The target is a YopX protein domain-containing protein from Bacillota.

Target sequence: MKTIDVFQCELNKTIPLEYIGSVKYIGESFGVDSLTNDYEYNIVKDDNGDLKVVDDSEEDYLYDLMNPRPTNNSSLGGKFYYVDDPDGILANVGIEEYNN

Starting binder sequence: GLILVELTFEEYRHARRIAYKVKRYLKDDYGIEIVSFTFKVYEDDNGDEILIVDYIDVKGRIILVSVNLDKPREKPTILAIIN

Structure prediction before any mutation:
């Protein structure tokens, strides 16, 4: 099991979380909290088993992996495409492969 | 004016995430590389929450930025660059 160190703001320290893969975000850079167009982000699994995005803040946050956009739906946000999916978990969720 | 807002932990985390996104925006759009920042949130006369971030760049400049948290699609405003 591969892990990466992820900062936990509440604990003010880093902890190792299971690395699942990585995605590239294509979409709006404003209106989608801490995601920036054309940037890659690691996907980790937390202690609860949730798949989370290590976003621009370098902390893991829960995003809708199929539809990353503002919770009030004020914009279409964007889409994730997987770049690294060694166990096929991201593909199984329905995330498409990044080909561009 | 501006009235300082006392943040819950969740509000602090949200503001922090926005400050990091703005850090990336400053690098991408302005070529400004940030090494550290602090921030506070204020309420303006309209009741909007305004995030004010004090960024320090690699040149030691202070980059003051405001973000209207009630209008998340608006781009941040650079208020001042202090050498």
């Amino acid at each position: 099991m591969k892990t990466i160190d992820v900062f936990q703001c509440e604990l003010n320290k880093t902890i190792p979380l299971e690395y699942i893969g990585s995605v590239k975000y294509i979409g709006e850079s404003f209106g989608v909290d801490s995601l920036t167009n054309d940037y890659e982000y690691n996907i980790v699994k937390d202690d609860n088993g949730d798949l989370k995005v290590v976003d621009d803040s370098e902390e893991d946050y829960l995003y809708d992996l199929m539809n990353p956009r503002p919770t009030n739906n004020s914009s279409l946000g964007g889409k994730f495409y997987y770049v690294d999916d060694p166990d096929g978990i991201l593909a199984n969720v329905g995330i498409e492969e990044y080909n561009n | 004016g501006l009235i300082l807002v006392e943040l819950t932990f969740e509000e602090y985390r949200h503001a922090r995430r926005i400050a990091y996104k703005v850090k990336r925006y400053l690098k991408d759009d302005y070529g400004i590389e940030i090494v550290s920042f602090t921030f506070k949130v204020y309420e303006d006369d309209n009741g909007d929450e305004i995030l004010i971030v004090d960024y320090i760049d690699v040149k030691g400049r202070i980059i003051l930025v405001s973000v209207n948290l009630d209008k998340p699609r608006e781009k941040p405003t650079i208020l001042a660059i202090i050498n």

Every structure and binding outcome described here is computed rather than measured.

What happens when the binder's Phe9 goes to Tyr and Ile18 to Val? The pair is predicted to be very harmful. Both sit in the first helix, where Phe9 rests against the target's Cys9 and Glu10, and Ile18 against its Asp33. The variant has no reliable placement on the target, and this trial cannot separate the two replacements.

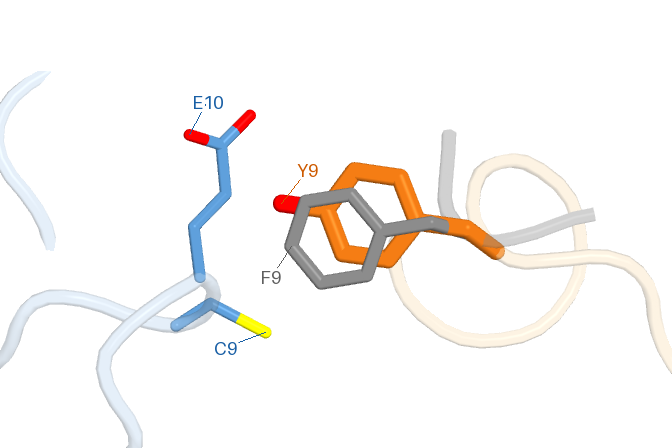
Phe9 to Tyr beside the target's Cys9 and Glu10, with the old side chain gray, the new one orange and target residues blue. Here and below, any dashes link polar atoms that lie close in one sampled model; only those that persist from model to model count as bonds in the text.

How do Tyr20 to Lys and Lys75 to Glu fare together? They come out far behind in the prediction, with no settled binding position. In the parent sequence, the best design so far, Tyr20 lies along the target's Asp56 and Ser57, while Lys75 reaches from a loop to its Phe30. Losing the ring or bringing a negative charge toward this acidic target could each be costly.

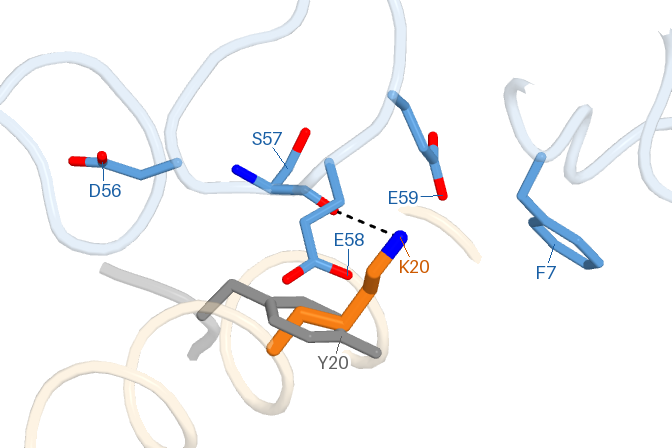
Tyr20 to Lys near the target's Asp56, Ser57 and Glu59.

What does Arg16 to Lys do? Predicted binding is greatly reduced, and the docking becomes uncertain. Arg16, in the first helix, leans on the target's Phe7 and forms a salt bridge with its Glu59. Lysine keeps the charge, so arginine's longer reach and flat guanidinium group probably matter here.

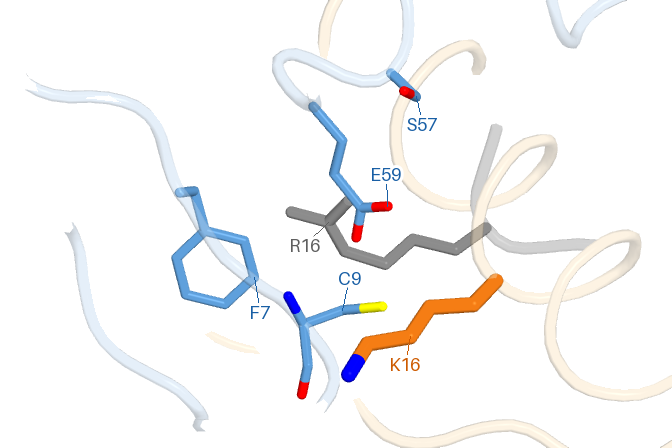
Arg16 to Lys near the target's Phe7 and Glu59.

And Tyr20 to Glu? This replacement is predicted to be very harmful, leaving no dependable complex. It removes the ring from the target's Asp56 and Ser57 and puts a like charge near the aspartate. Since the lysine variant also fares badly, lost ring packing is a plausible shared cause.

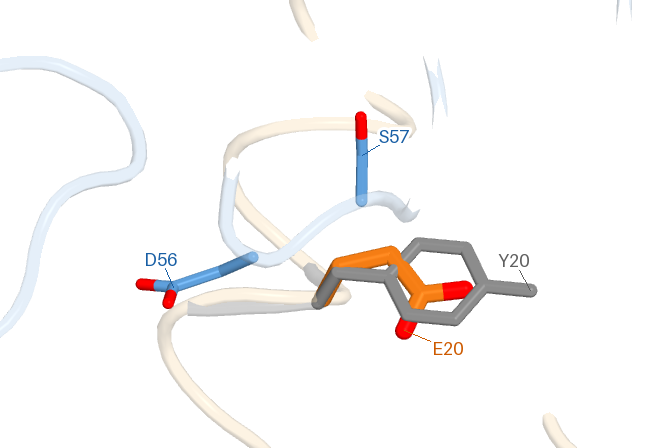
Tyr20 to Glu, overlaid on the parent's pose, beside the target's Asp56 and Ser57.

What follows from Phe39 to His with Lys75 to Leu? The variant falls far behind in the prediction and cannot be placed with confidence. The binder's Phe39, in the second strand, has no lasting target contact, so any effect there may act through the fold. Leucine at 75 alters the side chain that meets the target's Phe30, and either replacement could be responsible.

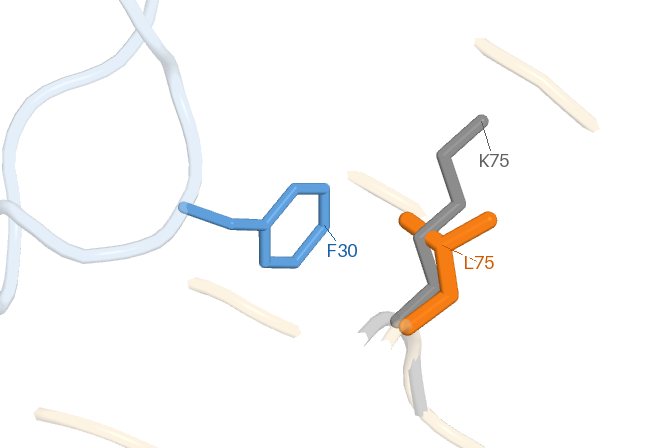
Lys75 to Leu, overlaid on the parent's pose, beside the target's Phe30.

How does the binder's loop respond to Arg73 to Asn and Pro76 to Leu? Predicted binding is sharply reduced, with no clear docking arrangement. Arg73 pairs with the target's Glu28 and touches its Ser75, while Pro76 sits against its Phe30. Asparagine cannot make that salt bridge, and giving up proline may loosen the loop.

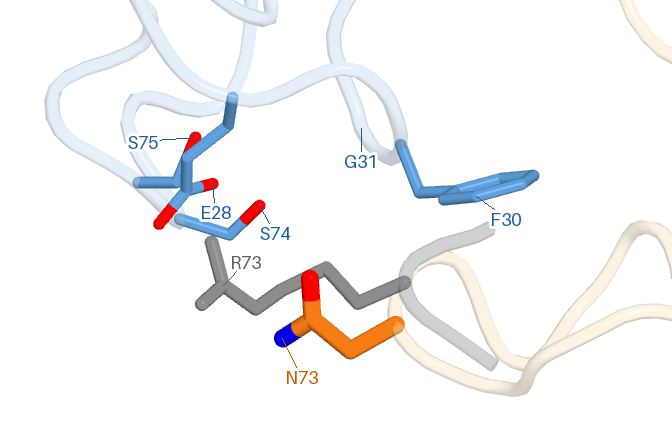
Arg73 to Asn, overlaid on the parent's pose, near the target's Glu28, Ser74 and Ser75.

What does Phe9 to Tyr do alone? It comes out behind in the prediction. Tyr9 still touches the target's Glu10 but leaves its Cys9. Farther along, the binder's Ile18 and Lys21 stop packing against the target's Asp33, and Lys21 trades the target's Ser34 for Ser29, while Arg17 picks up Ser34. The added hydroxyl may nudge the whole helix into a poorer fit.

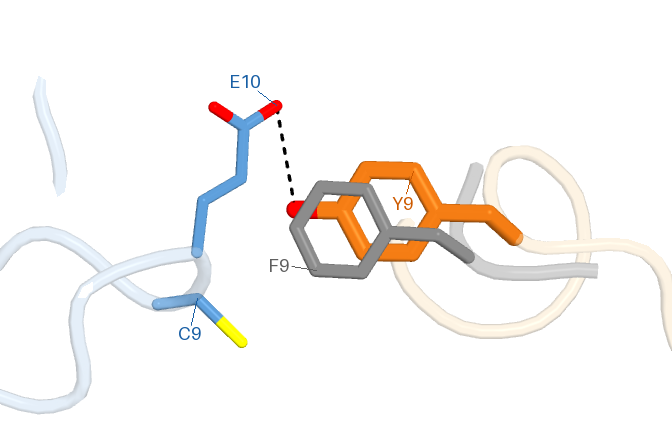
Phe9 to Tyr beside the target's Cys9 and Glu10.

What about Arg13 to Asp with Lys75 to Ser? Together they are predicted to be highly harmful, and no trustworthy pose emerges. Arg13, in the first helix, forms a salt bridge with the target's Glu59 and both packs against and hydrogen-bonds to its Tyr61. Aspartate reverses that charge, while serine at 75 is probably too short to cover the target's Phe30.

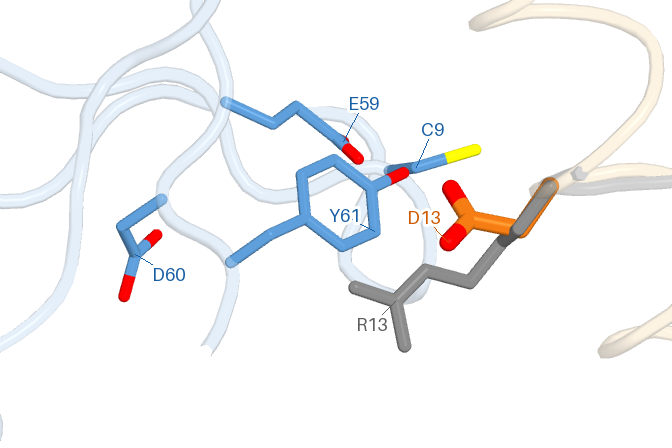
Arg13 to Asp, overlaid on the parent's pose, near the target's Glu59 and Tyr61.

How does Ile18 to Val fare on its own? Predicted binding is reduced. The shorter valine no longer holds contact with the target's Asp33. The binder's Lys21 also stops packing there, and its Tyr12 leaves the target's Cys9. New hydrogen bonds from Lys21 and Arg73 to the target backbone at Leu35 and Ser74 apparently do not compensate.

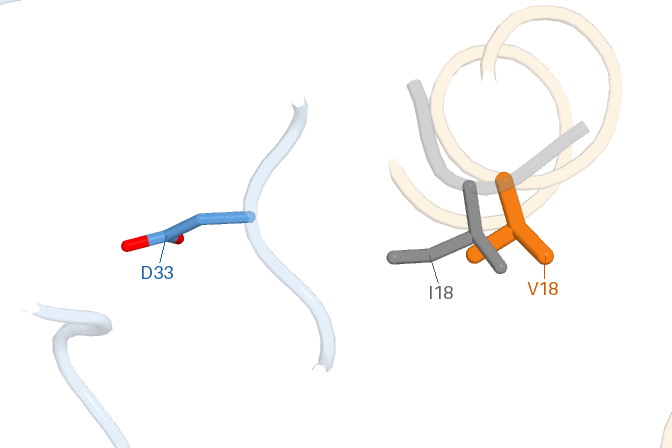
Ile18 to Val beside the target's Asp33.

What comes of Phe9 to Met with His14 to Tyr? This pair comes out ahead in the prediction and becomes the parent sequence. His14, in the first helix, only grazes the target's Asp33, whereas the larger Tyr14 packs against it. Met9 keeps the target's Glu10 but not its Cys9. The binder's Arg13 now forms its salt bridge with that Glu10, and Arg17 gains packing on the target's Ser34. Fuller coverage of Asp33 may help, though neither replacement can be credited alone.

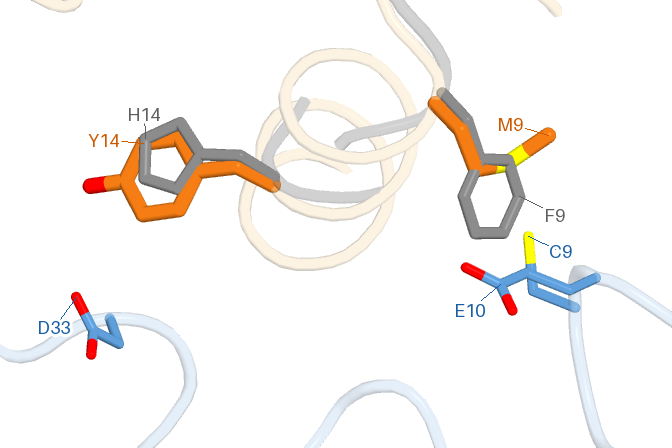
Phe9 to Met and His14 to Tyr, with the target's Cys9, Glu10 and Asp33.

How does the new parent take Tyr12 to Phe and Tyr25 to Lys? Predicted binding is much reduced, and the binder's placement is uncertain. Both lie in the first helix, where in the starting design Tyr12 touches the target's Cys9 and Tyr25 its Phe30. Losing the ring against Phe30 is the larger chemical change, but the missing hydroxyl at 12 may also matter.

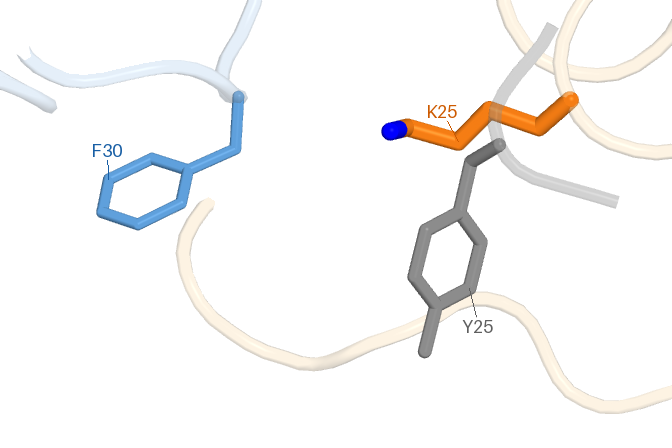
Tyr25 to Lys beside the target's Phe30.

What is the effect of Lys75 to Leu by itself? It is predicted to be very harmful, with no convincing pose. Leucine might seem a natural partner for the target's Phe30, but lysine offers a long, flexible chain and a positive charge that can favor an aromatic face. Glutamate, serine and leucine all lack that combination, which may explain why their variants suffer.

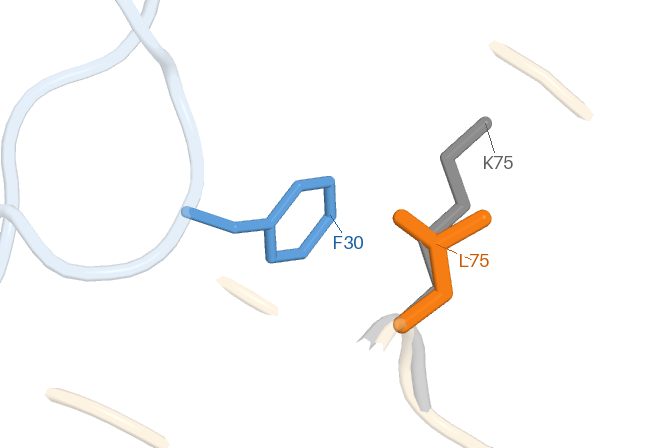
Lys75 to Leu, overlaid on the parent's pose, beside the target's Phe30.

Where do Arg13 to Glu and Arg24 to Gln lead? The variant lands far behind in the prediction, without a reliable pose. Arg13 pairs with the target's Glu10. Farther along the helix, Arg24 pairs with the target's Asp56 and lies against its Thr36 and Tyr39. Reversing one charge and neutralizing the other probably weakens attraction at both ends of the helix's contact face.

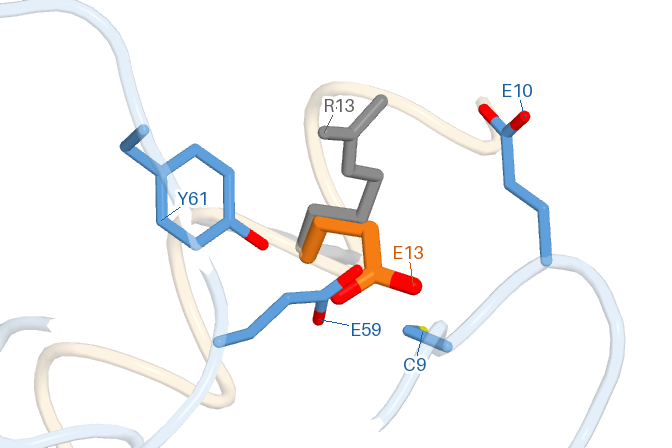
Arg13 to Glu, overlaid on the parent's pose, near the target's Glu10, Glu59 and Tyr61.

What happens with Glu74 to Tyr and Lys75 to Val? Predicted binding is greatly reduced, and no position on the target stands out. Glu74, in the loop, only brushes the target's Phe30, so tyrosine could in principle add packing. Short, uncharged valine, however, gives up lysine's way of meeting that ring. This fits the earlier trials at 75 and leaves the tyrosine's own effect unknown.

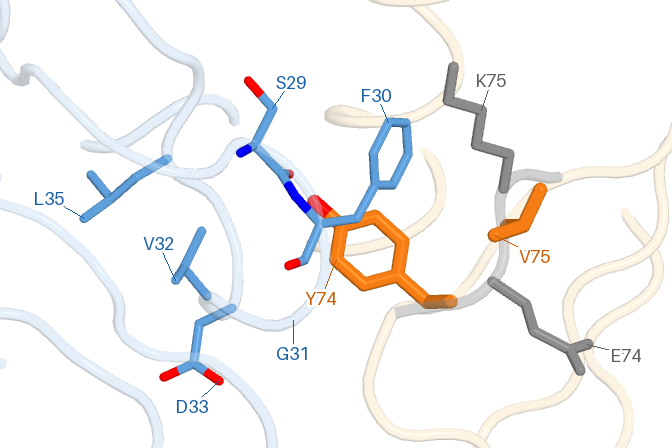
Glu74 to Tyr and Lys75 to Val, overlaid on the parent's pose, near the target's Phe30 and Gly31.

How does Arg17 to Leu turn out? It is predicted to be severely harmful, leaving the complex poorly defined. From the middle of the helix, Arg17 forms salt bridges with the target's Asp33 and Asp55, hydrogen-bonds to its Tyr63 and, through a backbone contact, Ser34, and packs against its Ser57 and Tyr61. Leucine has no charged or polar tip, so it probably leaves this acidic site unsatisfied.

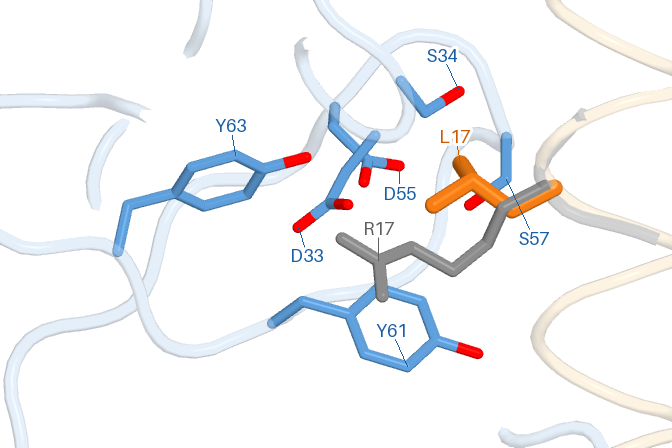
Arg17 to Leu, overlaid on the parent's pose, among the target's Asp33, Asp55, Tyr61 and Tyr63.

What about Arg13 to Lys? Predicted binding is improved, and the replacement joins the parent sequence. Lys13 keeps the salt bridge with the target's Glu10 and the packing against its Cys9, Glu10 and Tyr61, losing only the hydrogen bond to Tyr61. These contacts do not explain the gain. Read alongside the acidic variants, the result suggests that positive charge matters here more than arginine's shape.

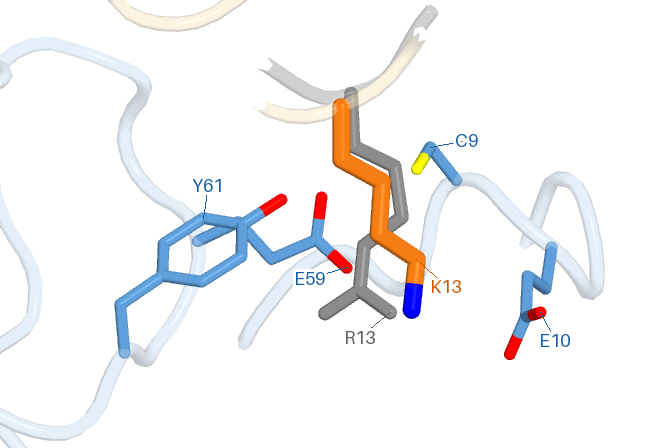
Arg13 to Lys near the target's Cys9, Glu10 and Tyr61.

How do Arg16 to Met and Arg24 to Pro compare with this parent? They come out far behind in the prediction, with no dependable docking. Neither new side chain can sustain the arginines' salt bridges with the target's Glu59 and Asp56. Proline may also bend the helix, as it lacks a backbone hydrogen-bond donor.

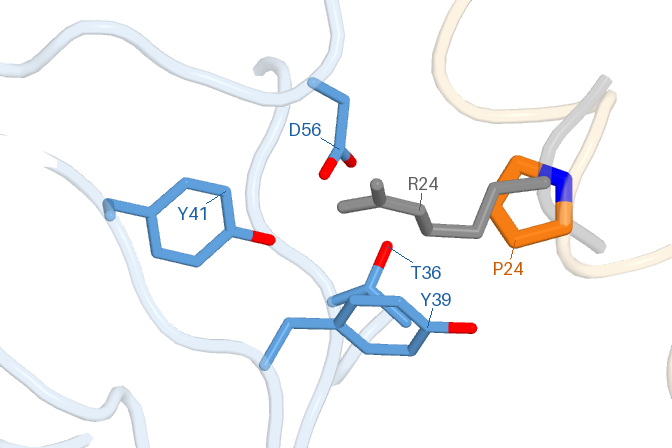
Arg24 to Pro, overlaid on the parent's pose, near the target's Thr36, Tyr39 and Asp56.

What results from Tyr14 to His with Lys21 to Val? The pair is predicted to be very harmful, and the pose becomes uncertain. Histidine undoes the tyrosine that packs against the target's Asp33. Lys21 hydrogen-bonds to the target backbone at Ser29 and Asp33, which valine's side chain cannot do. Earlier designs dock with His14, so losing the lysine is the likelier cause, though it is not isolated.

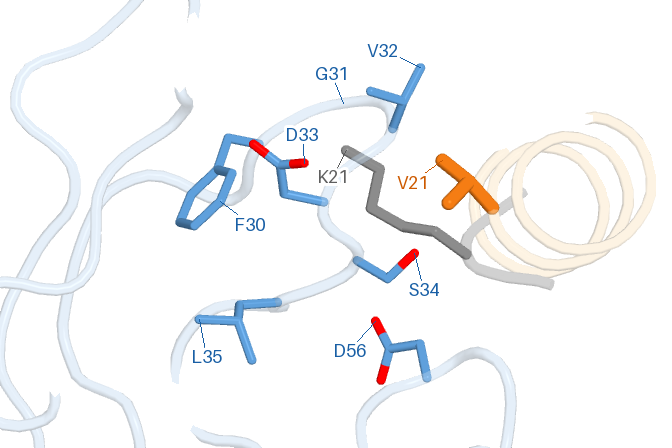
Lys21 to Val near the target's Phe30, Asp33 and Ser34.

The best design overall carries Phe9 to Met, Arg13 to Lys and His14 to Tyr. Its predicted binding is greatly improved over the start, and its interface is modelled with confidence.

Final binder sequence: GLILVELTMEEYKYARRIAYKVKRYLKDDYGIEIVSFTFKVYEDDNGDEILIVDYIDVKGRIILVSVNLDKPREKPTILAIIN

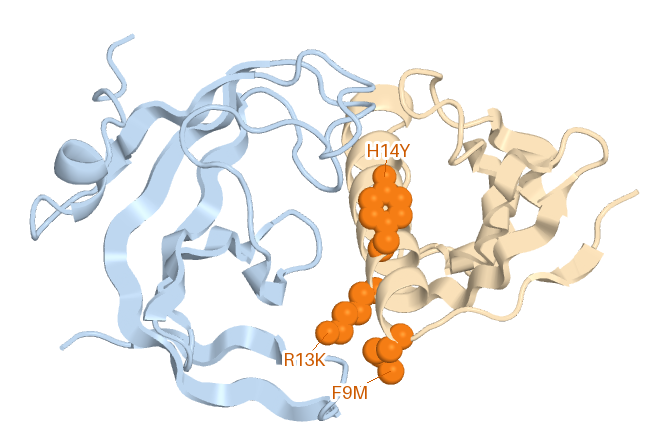
The final complex, with the target pale blue, the binder pale orange and the side chains that differ from the start as orange spheres.

The predictions favor a binder helix that presents long, positive side chains to this acidic target: Lys13 to the target's Glu10, Arg16 to Glu59, Arg17 to Asp33 and Asp55, Arg24 to Asp56, and Lys21 to the backbone at Ser29 and Asp33. Shape counts too, since lysine is preferred at 13 and arginine at 16. Around these charges, the best model places Met9 against the target's Glu10, bulky Tyr14 and Ile18 against Asp33, and Tyr20 against Ser57. The target's Phe30 is covered by the binder's Tyr25, Lys75 and Pro76, with Arg73 reaching the target's Glu28 nearby.

The clearest things to avoid, as predicted from single replacements, are tyrosine at binder position 9, lysine at 16, leucine at 17 or 75, valine at 18 and glutamate at 20. The paired trials also argue, less directly, against acidic residues at 13 and against removing the positive charges at 21, 24 and 73.